# Side-chain changes in a nanobody against a bacterial mercuric transport protein

The site considered here, on the periplasmic component of a bacterial mercuric transport protein, poses a mixed chemical problem. A helix bearing charged side chains runs through a proline-containing loop into a strand, so a binder must accommodate charge, nonpolar surface and exposed backbone together. All structures and outcomes described here are computed, and none has been measured in a laboratory.

Target sequence: MEKVYKVPRMHCNGCAATVERAARSVPGVRSVQVDLARKEVRVVFEEGAADEEQLKRALEQAGYPVAA

Starting nanobody: QVQLVESGGGSVQAGGSLRLSCAASGRISDSDPMAWFRQAPGKERENVAVILGDDGRTYYAESVKGRFTISRDNAKNTVYLQMNSLKPEDTAVYYCAANVPLGRTGGTSHYKLYWGQGTQVTVSS

Computed backbone of the complex, before any changes:
């Protein structure tokens, strides 16, 4: 399962690194691609372990909430 | 190339405690996140707890928050799940998992989730 999340607070390479680290902390994340110019993070979840809400929570706790 | 072996499962009466262990071997790093999942009969597998390797930050499913504690002993390459105040609805097979980086290609970071064989926990009323 592939999802793209908007992360408006992500504006620098340090922000992108923090976002990636938060996303990888979620079990079942198979890949992470950060697009700093678009302020987006693309996440592919492993089948049977996908938890979008846990991902959104992890990003929020890292200081980078996902836009609705 | 990563092996996870769970132990510590068993039967216990409601209100009791159990401590699960997950011994990791192979190409796993102290910085790789590890987690516990569970699957009750007829239900989908759900994440129970996560521990990050870098700062030890933890995350818990709302259903176990305050009752379960995940911890890691990096010297033994082992992750634990302390389960207190157990309820019949905690009955499940508990799986250890590790999310291990495979590398980066074209700006995309790739990971693989490794699973243990599971250990049965049964909580009777």
């Amino acid at each position: 399962m592939e999802k793209v999340y908007k992360v408006p607070r992500m504006h620098c390479n340090g922000c992108a690194a923090t976002v990636e680290r938060a996303a990888r902390s979620v079990p079942g994340v198979r890949s992470v691609q950060v697009d700093l110019a678009r302020k987006e993070v693309r996440v592919v979840f492993e089948e049977g372990a996908a938890d979008e809400e846990q991902l959104k929570r992890a990003l929020e706790q890292a200081g980078y909430p996902v836009a609705a | 190339q990563v092996q996870l072996v769970e132990s510590g499962g068993g039967s216990v009466q409601a209100g009791g405690s159990l401590r699960l262990s997950c011994a990791a071997s192979g190409r796993i790093s102290d910085s790789d996140p590890m987690a516990w999942f569970r699957q009750a009969p007829g239900k989908e597998r759900e994440n129970v707890a996560v521990i990050l390797g870098d700062d030890g930050r933890t995350y818990y499913a709302e259903s176990v928050k305050g009752r379960f504690t995940i911890s890691r002993d990096n010297a033994k390459n082992t992750v634990y799940l302390q389960m207190n105040s157990l309820k019949p609805e905690d009955t499940a097979v508990y799986y250890c998992a590790a999310n291990v980086p495979l590398g980066r290609t074209g700006g995309t970071s790739h990971y693989k989730l490794y699973w243990g064989q599971g250990t049965q926990v049964t909580v009777s009323s």

Numbering is sequential along each chain, without an antibody scheme. Every change is made in the binder, and each trial is compared with the reference, the best design up to that point.

## Trial 1: D to Y at position 54, T to S at position 108, H to T at position 110

In CDR2, D54 grazes target R21, while T108 and H110 of CDR3 rest on target Q33 and S31. The variant ranks worse. It has no reliable pose; smaller side chains may cover the strand poorly, but the changes cannot be separated.

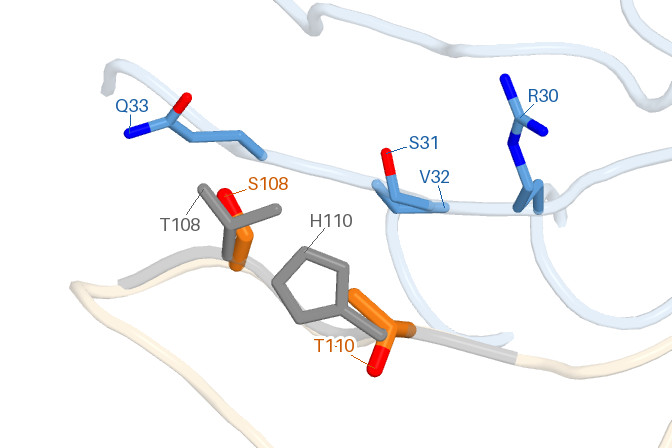
Positions 108 (T to S) and 110 (H to T) beside target R30 to Q33, with old side chains gray, new ones orange and the target blue. Here and below, any dashes link polar atoms that lie close in one sampled model; the text follows the consensus of the predictions, so the two can differ.

## Trial 2: R to G at position 104, S to Q at position 109

Both CDR3 residues engage target E20, R104 by a salt bridge and S109 by a hydrogen bond. Replacing them ranks worse and leaves the placement uncertain. Lost charge pairing is a plausible cause.

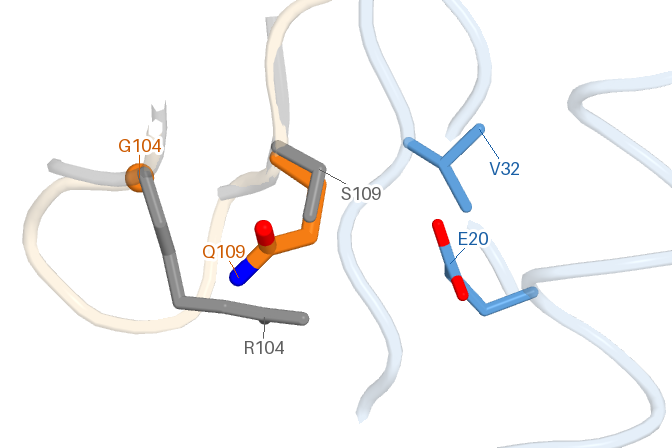
Positions 109 (S to Q) and 104 (R to G) with target E20 and V32.

## Trial 3: T to V at position 108, H to Y at position 110

T108 and H110 lie against the target strand at Q33 and S31. This pair ranks better and becomes the reference. The partners stay the same, so the gain may reflect closer packing by the nonpolar valine, the larger ring, or both.

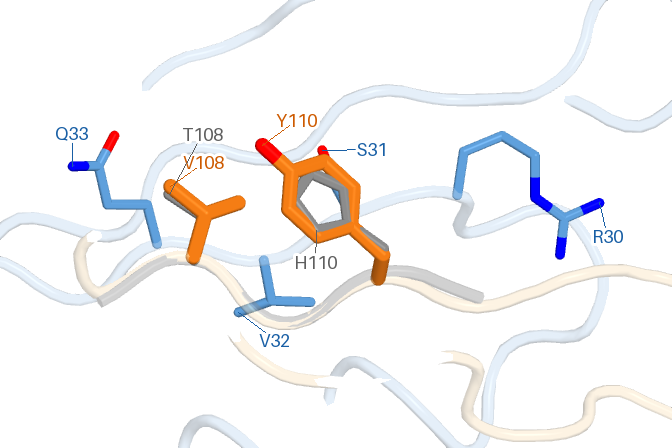
Positions 108 (T to V) and 110 (H to Y) along target R30 to Q33.

## Trial 4: P to I at position 33, S to N at position 109, L to K at position 113

P33 of CDR1 sits against target R24 and S25, S109 bonds to target E20, and L113 of CDR3 brushes target P27, G28, E46 and A49. The result ranks far worse. Without a dependable model of the complex, no single change can be blamed.

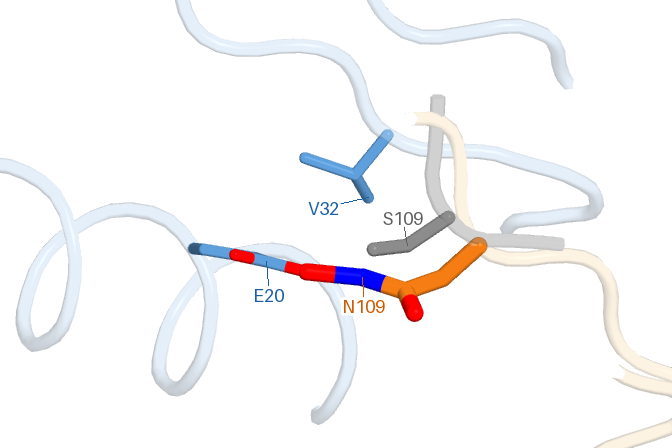
Position 109 (S to N) near target E20 and V32.

## Trial 5: K to R at position 112, L to D at position 113

K112 has no lasting target contact, and L113 lies lightly against the target's P27 loop and E46. The design ranks far worse, with no convincing pose. Aspartate is the likelier cause, since it would put negative charge near nonpolar surface and a glutamate.

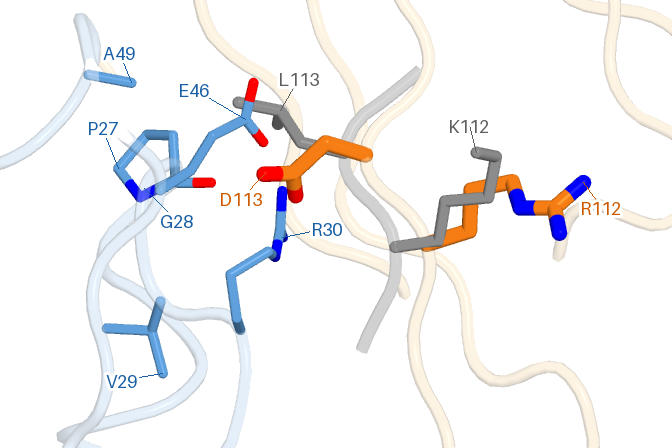
Positions 113 (L to D) and 112 (K to R), overlaid on the earlier pose near target P27 to R30, E46 and A49.

## Trial 6: N to G at position 99, V to A at position 108

The N99 side chain, in CDR3, hydrogen-bonds to the backbone of target R24 and V29, and V108 covers target Q33. Shortening both ranks worse. G99 retains only its main-chain bond to R24, while A108 still meets Q33. The lost side-chain bonds probably outweigh small gains elsewhere.

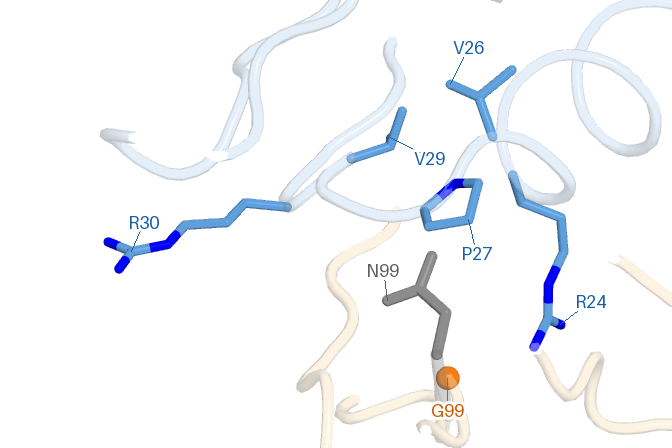
Position 99 (N to G) beside target R24, V26, P27, V29 and R30.

## Trial 7: N to W at position 99, P to Q at position 101

N99 bonds to the target backbone, and nearby P101 leans on target R24. Together the changes rank far worse, and the binder cannot be placed with confidence. Tryptophan may be too bulky here, or removing proline may loosen CDR3.

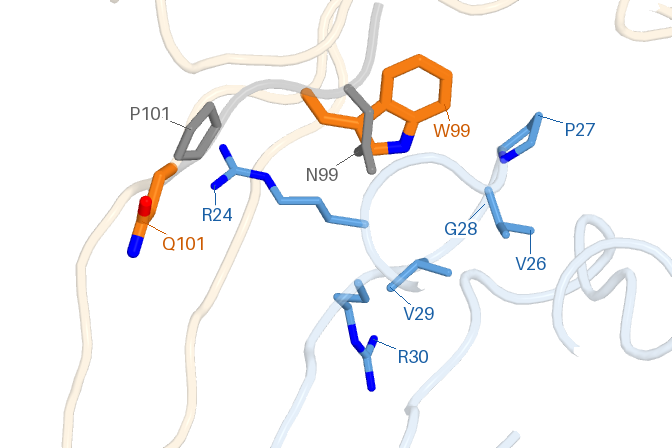
Positions 99 (N to W) and 101 (P to Q) with target R24 and V26 to R30.

## Trial 8: P to E at position 33, D to E at position 54

P33 contacts target R24 and S25, whereas D54 only skims target R21. Despite those arginines, the glutamates rank far worse. No clear pose emerges, and the loss of the compact, rigid proline is the more plausible cause.

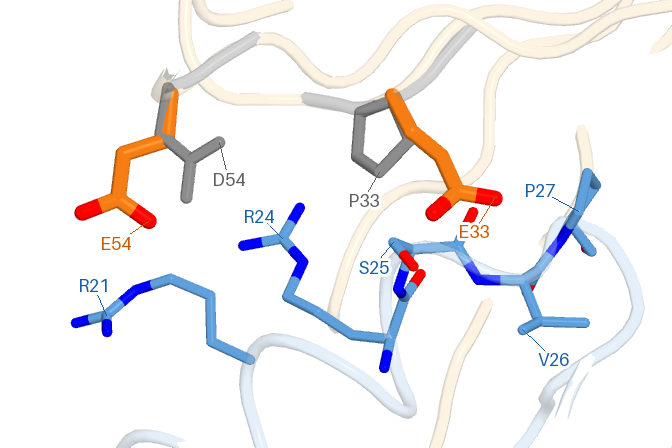
Positions 33 (P to E) and 54 (D to E), overlaid on the earlier pose near target R21 and R24 to P27.

## Trial 9: S to K at position 31, S to V at position 109

Binder S31, in CDR1, just reaches target R24, and S109 bonds to target E20. The variant ranks worse. K31 gains a main-chain bond to R24, but V109 merely rests on E20, and binder Y111 also loses its bond to that glutamate. Reduced hydrogen bonding, or lysine's charge beside R24, could be responsible.

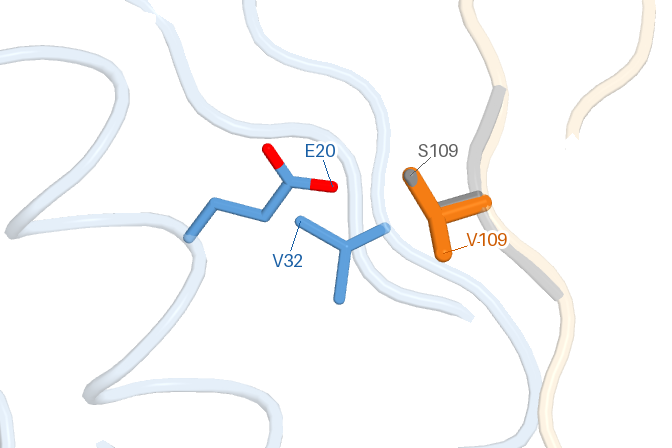
Position 109 (S to V) against target E20 and V32.

## Trial 10: S to D at position 31, N to Q at position 99

Binder S31 is marginal to target R24, while N99 bonds to the backbone of target R24 and V29. This combination ranks far better and is carried forward. Q99 bonds to the backbone of R24, V26, G28 and V29 and lies against P27, suggesting that its extra methylene carries the amide deeper into the loop. D31 remains peripheral, though its charge may also help.

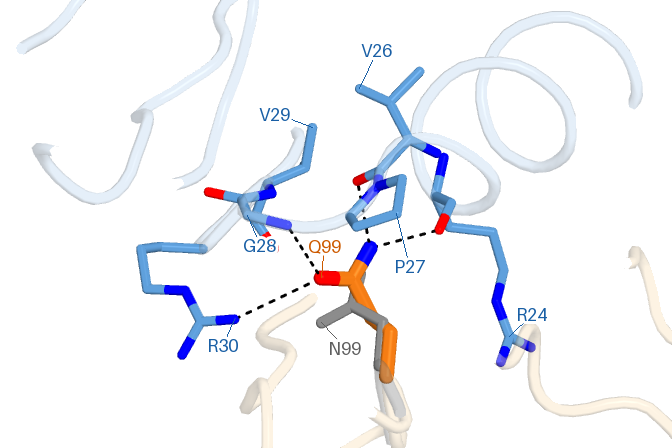
Position 99 (N to Q) with target R24 and V26 to R30.

## Trial 11: D to S at position 54, R to S at position 57

In the new reference, D54 forms a salt bridge with target R21, and R57 of CDR2 has no stable partner. The variant ranks about the same, so the reference stays. Neither serine holds a contact, suggesting that this salt bridge is dispensable.

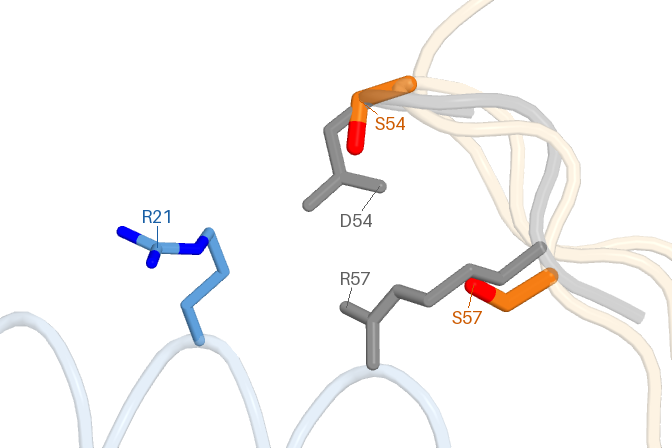
Positions 54 (D to S) and 57 (R to S) near target R21.

## Trial 12: P to V at position 33, P to T at position 101, Y to S at position 111

P33 rests on target S25, and P101 grazes target R24. Y111 of CDR3 bonds to target E20, covers R24 and V32, and pairs with the R30 backbone. The trial ranks far worse and yields no trustworthy pose. Losing the ring and both prolines may cost packing and rigidity together.

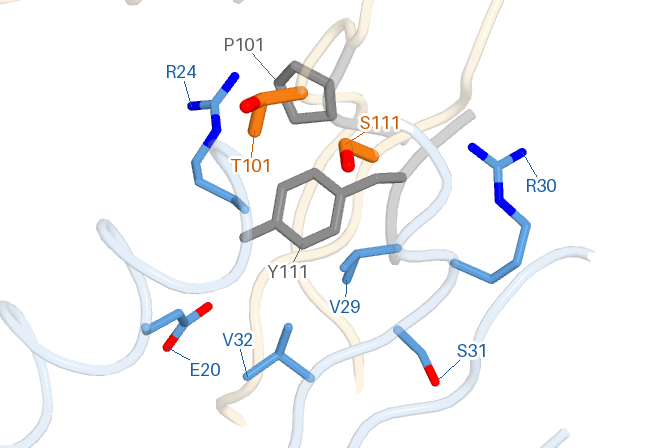
Positions 111 (Y to S) and 101 (P to T), overlaid on the earlier pose near target E20, R24 and V29 to V32.

## Trial 13: S to Y at position 109, Y to T at position 111

S109 and Y111 both bond to target E20 and pair with the strand backbone. The ranking is essentially unchanged, and the reference is kept. Y109 now lies against E20 and R24 and bonds to R24, while T111 bonds to the backbone of target V29 and R30. The relocated ring appears to compensate, although binder D32 loses its salt bridge to R24.

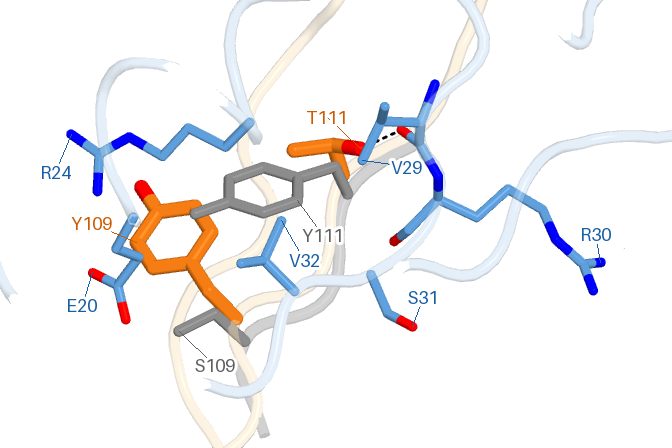
Positions 111 (Y to T) and 109 (S to Y) with target E20, R24 and V29 to V32.

## Trial 14: A to Q at position 35, Y to V at position 59, R to W at position 104

A35 of CDR1 abuts target P27, Y59 of CDR2 bonds to target Q61, and R104 pairs with target E20. These changes rank far worse, leaving the pose unresolved. Crowding at P27 and the lost polar contacts are all possible causes.

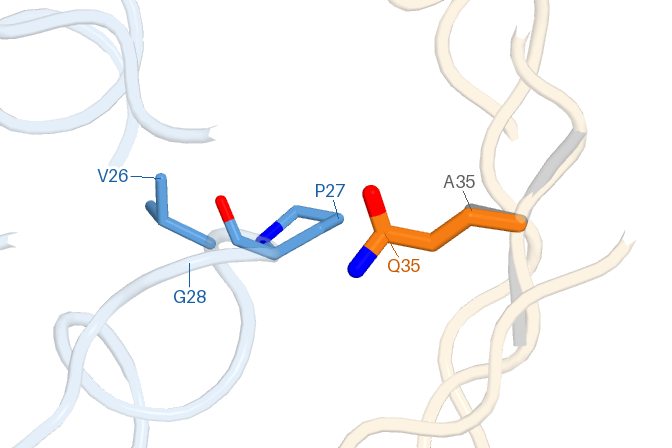
Position 35 (A to Q), overlaid on the earlier pose beside target V26 to G28.

## Trial 15: L to V at position 52, V to S at position 108

L52 of CDR2 touches target S25, and V108 covers target Q33. The pair ranks far worse. V52 keeps its contact, but S108 hardly reaches the strand, which points to lost packing at position 108.

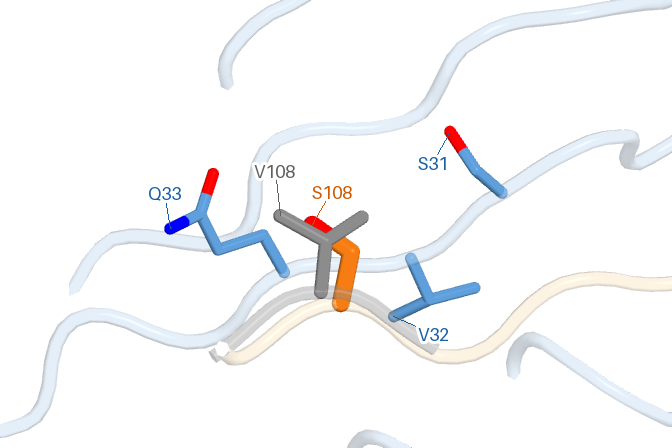
Position 108 (V to S) beside target S31 to Q33.

## Trial 16: L to V at position 52, D to G at position 55, K to R at position 112

L52 meets target S25, while neither D55 of CDR2 nor K112 holds a steady contact. The design ranks better and replaces the reference. V52 still meets S25, G55 and R112 remain unpartnered, and binder Y59 gains contact with target Q54. These contacts do little to explain the gain. Because V52 and R112 are tolerated here, S108 and D113 become stronger suspects in trials 15 and 5.

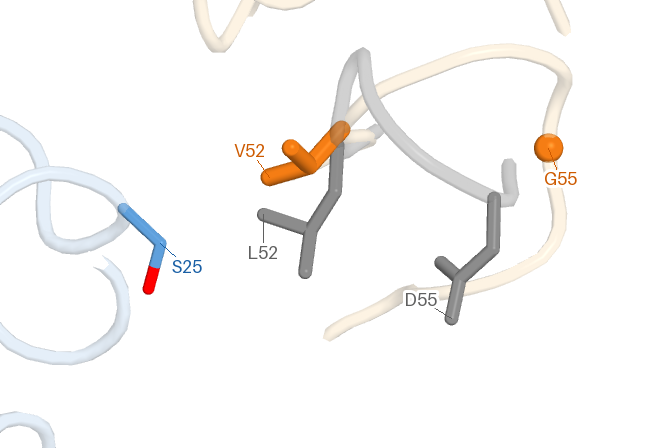
Positions 52 (L to V) and 55 (D to G) near target S25.

## Trial 17: S to A at position 109, Y to H at position 110, Y to G at position 111

S109 bonds to target E20, Y110 rests on target S31, and Y111 covers target R24 and R30. The variant ranks far worse. Backbone pairing survives, but the E20 bond and the ring at 111 are gone, H110 makes only glancing contact, and binder D32 loses its salt bridge. Main-chain bonds alone seem insufficient.

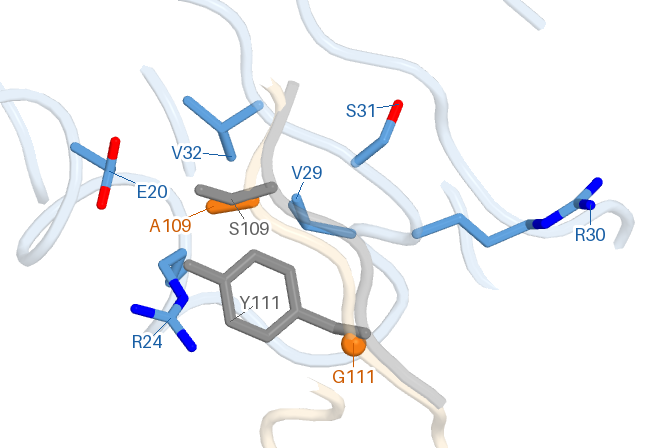
Positions 109 (S to A) and 111 (Y to G) with target E20, R24 and V29 to V32.

## The final design

The best design, from trial 16, ranks far better than the start and has a confidently predicted interface. It carries D31, V52, G55, Q99, V108, Y110 and R112.

Final sequence: QVQLVESGGGSVQAGGSLRLSCAASGRISDDDPMAWFRQAPGKERENVAVIVGDGGRTYYAESVKGRFTISRDNAKNTVYLQMNSLKPEDTAVYYCAAQVPLGRTGGVSYYRLYWGQGTQVTVSS

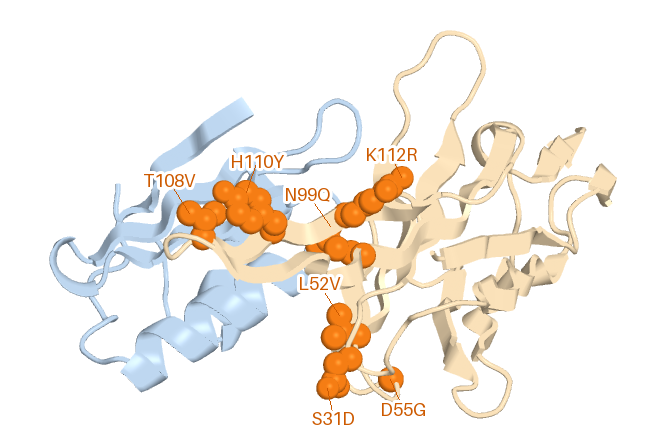
The final complex, with the target pale blue, the binder pale orange and side chains that differ from the start as orange spheres.

## What the target asks of a binder

The predictions favor glutamine at binder position 99, where its amide reaches the target backbone from R24 to V29. Binder A35, F37, V50 and L113 provide nonpolar surroundings for target P27. Along the target strand, the favored arrangement combines backbone pairing from positions 109 and 111 with valine at 108 and tyrosine at 110. Binder R104 and S109 engage target E20, and binder D32 pairs with target R24. A tyrosine against R24 also appears useful, whether supplied from 111 or 109.

The predictions disfavor charge at 113, serine or alanine at 108, glycine or tryptophan at 99, and removal of the ring at 111 without a substitute. Every variant lacking P33, P101 or R104 also ranks worse. Since all these changes come in combinations, their individual roles remain inferences.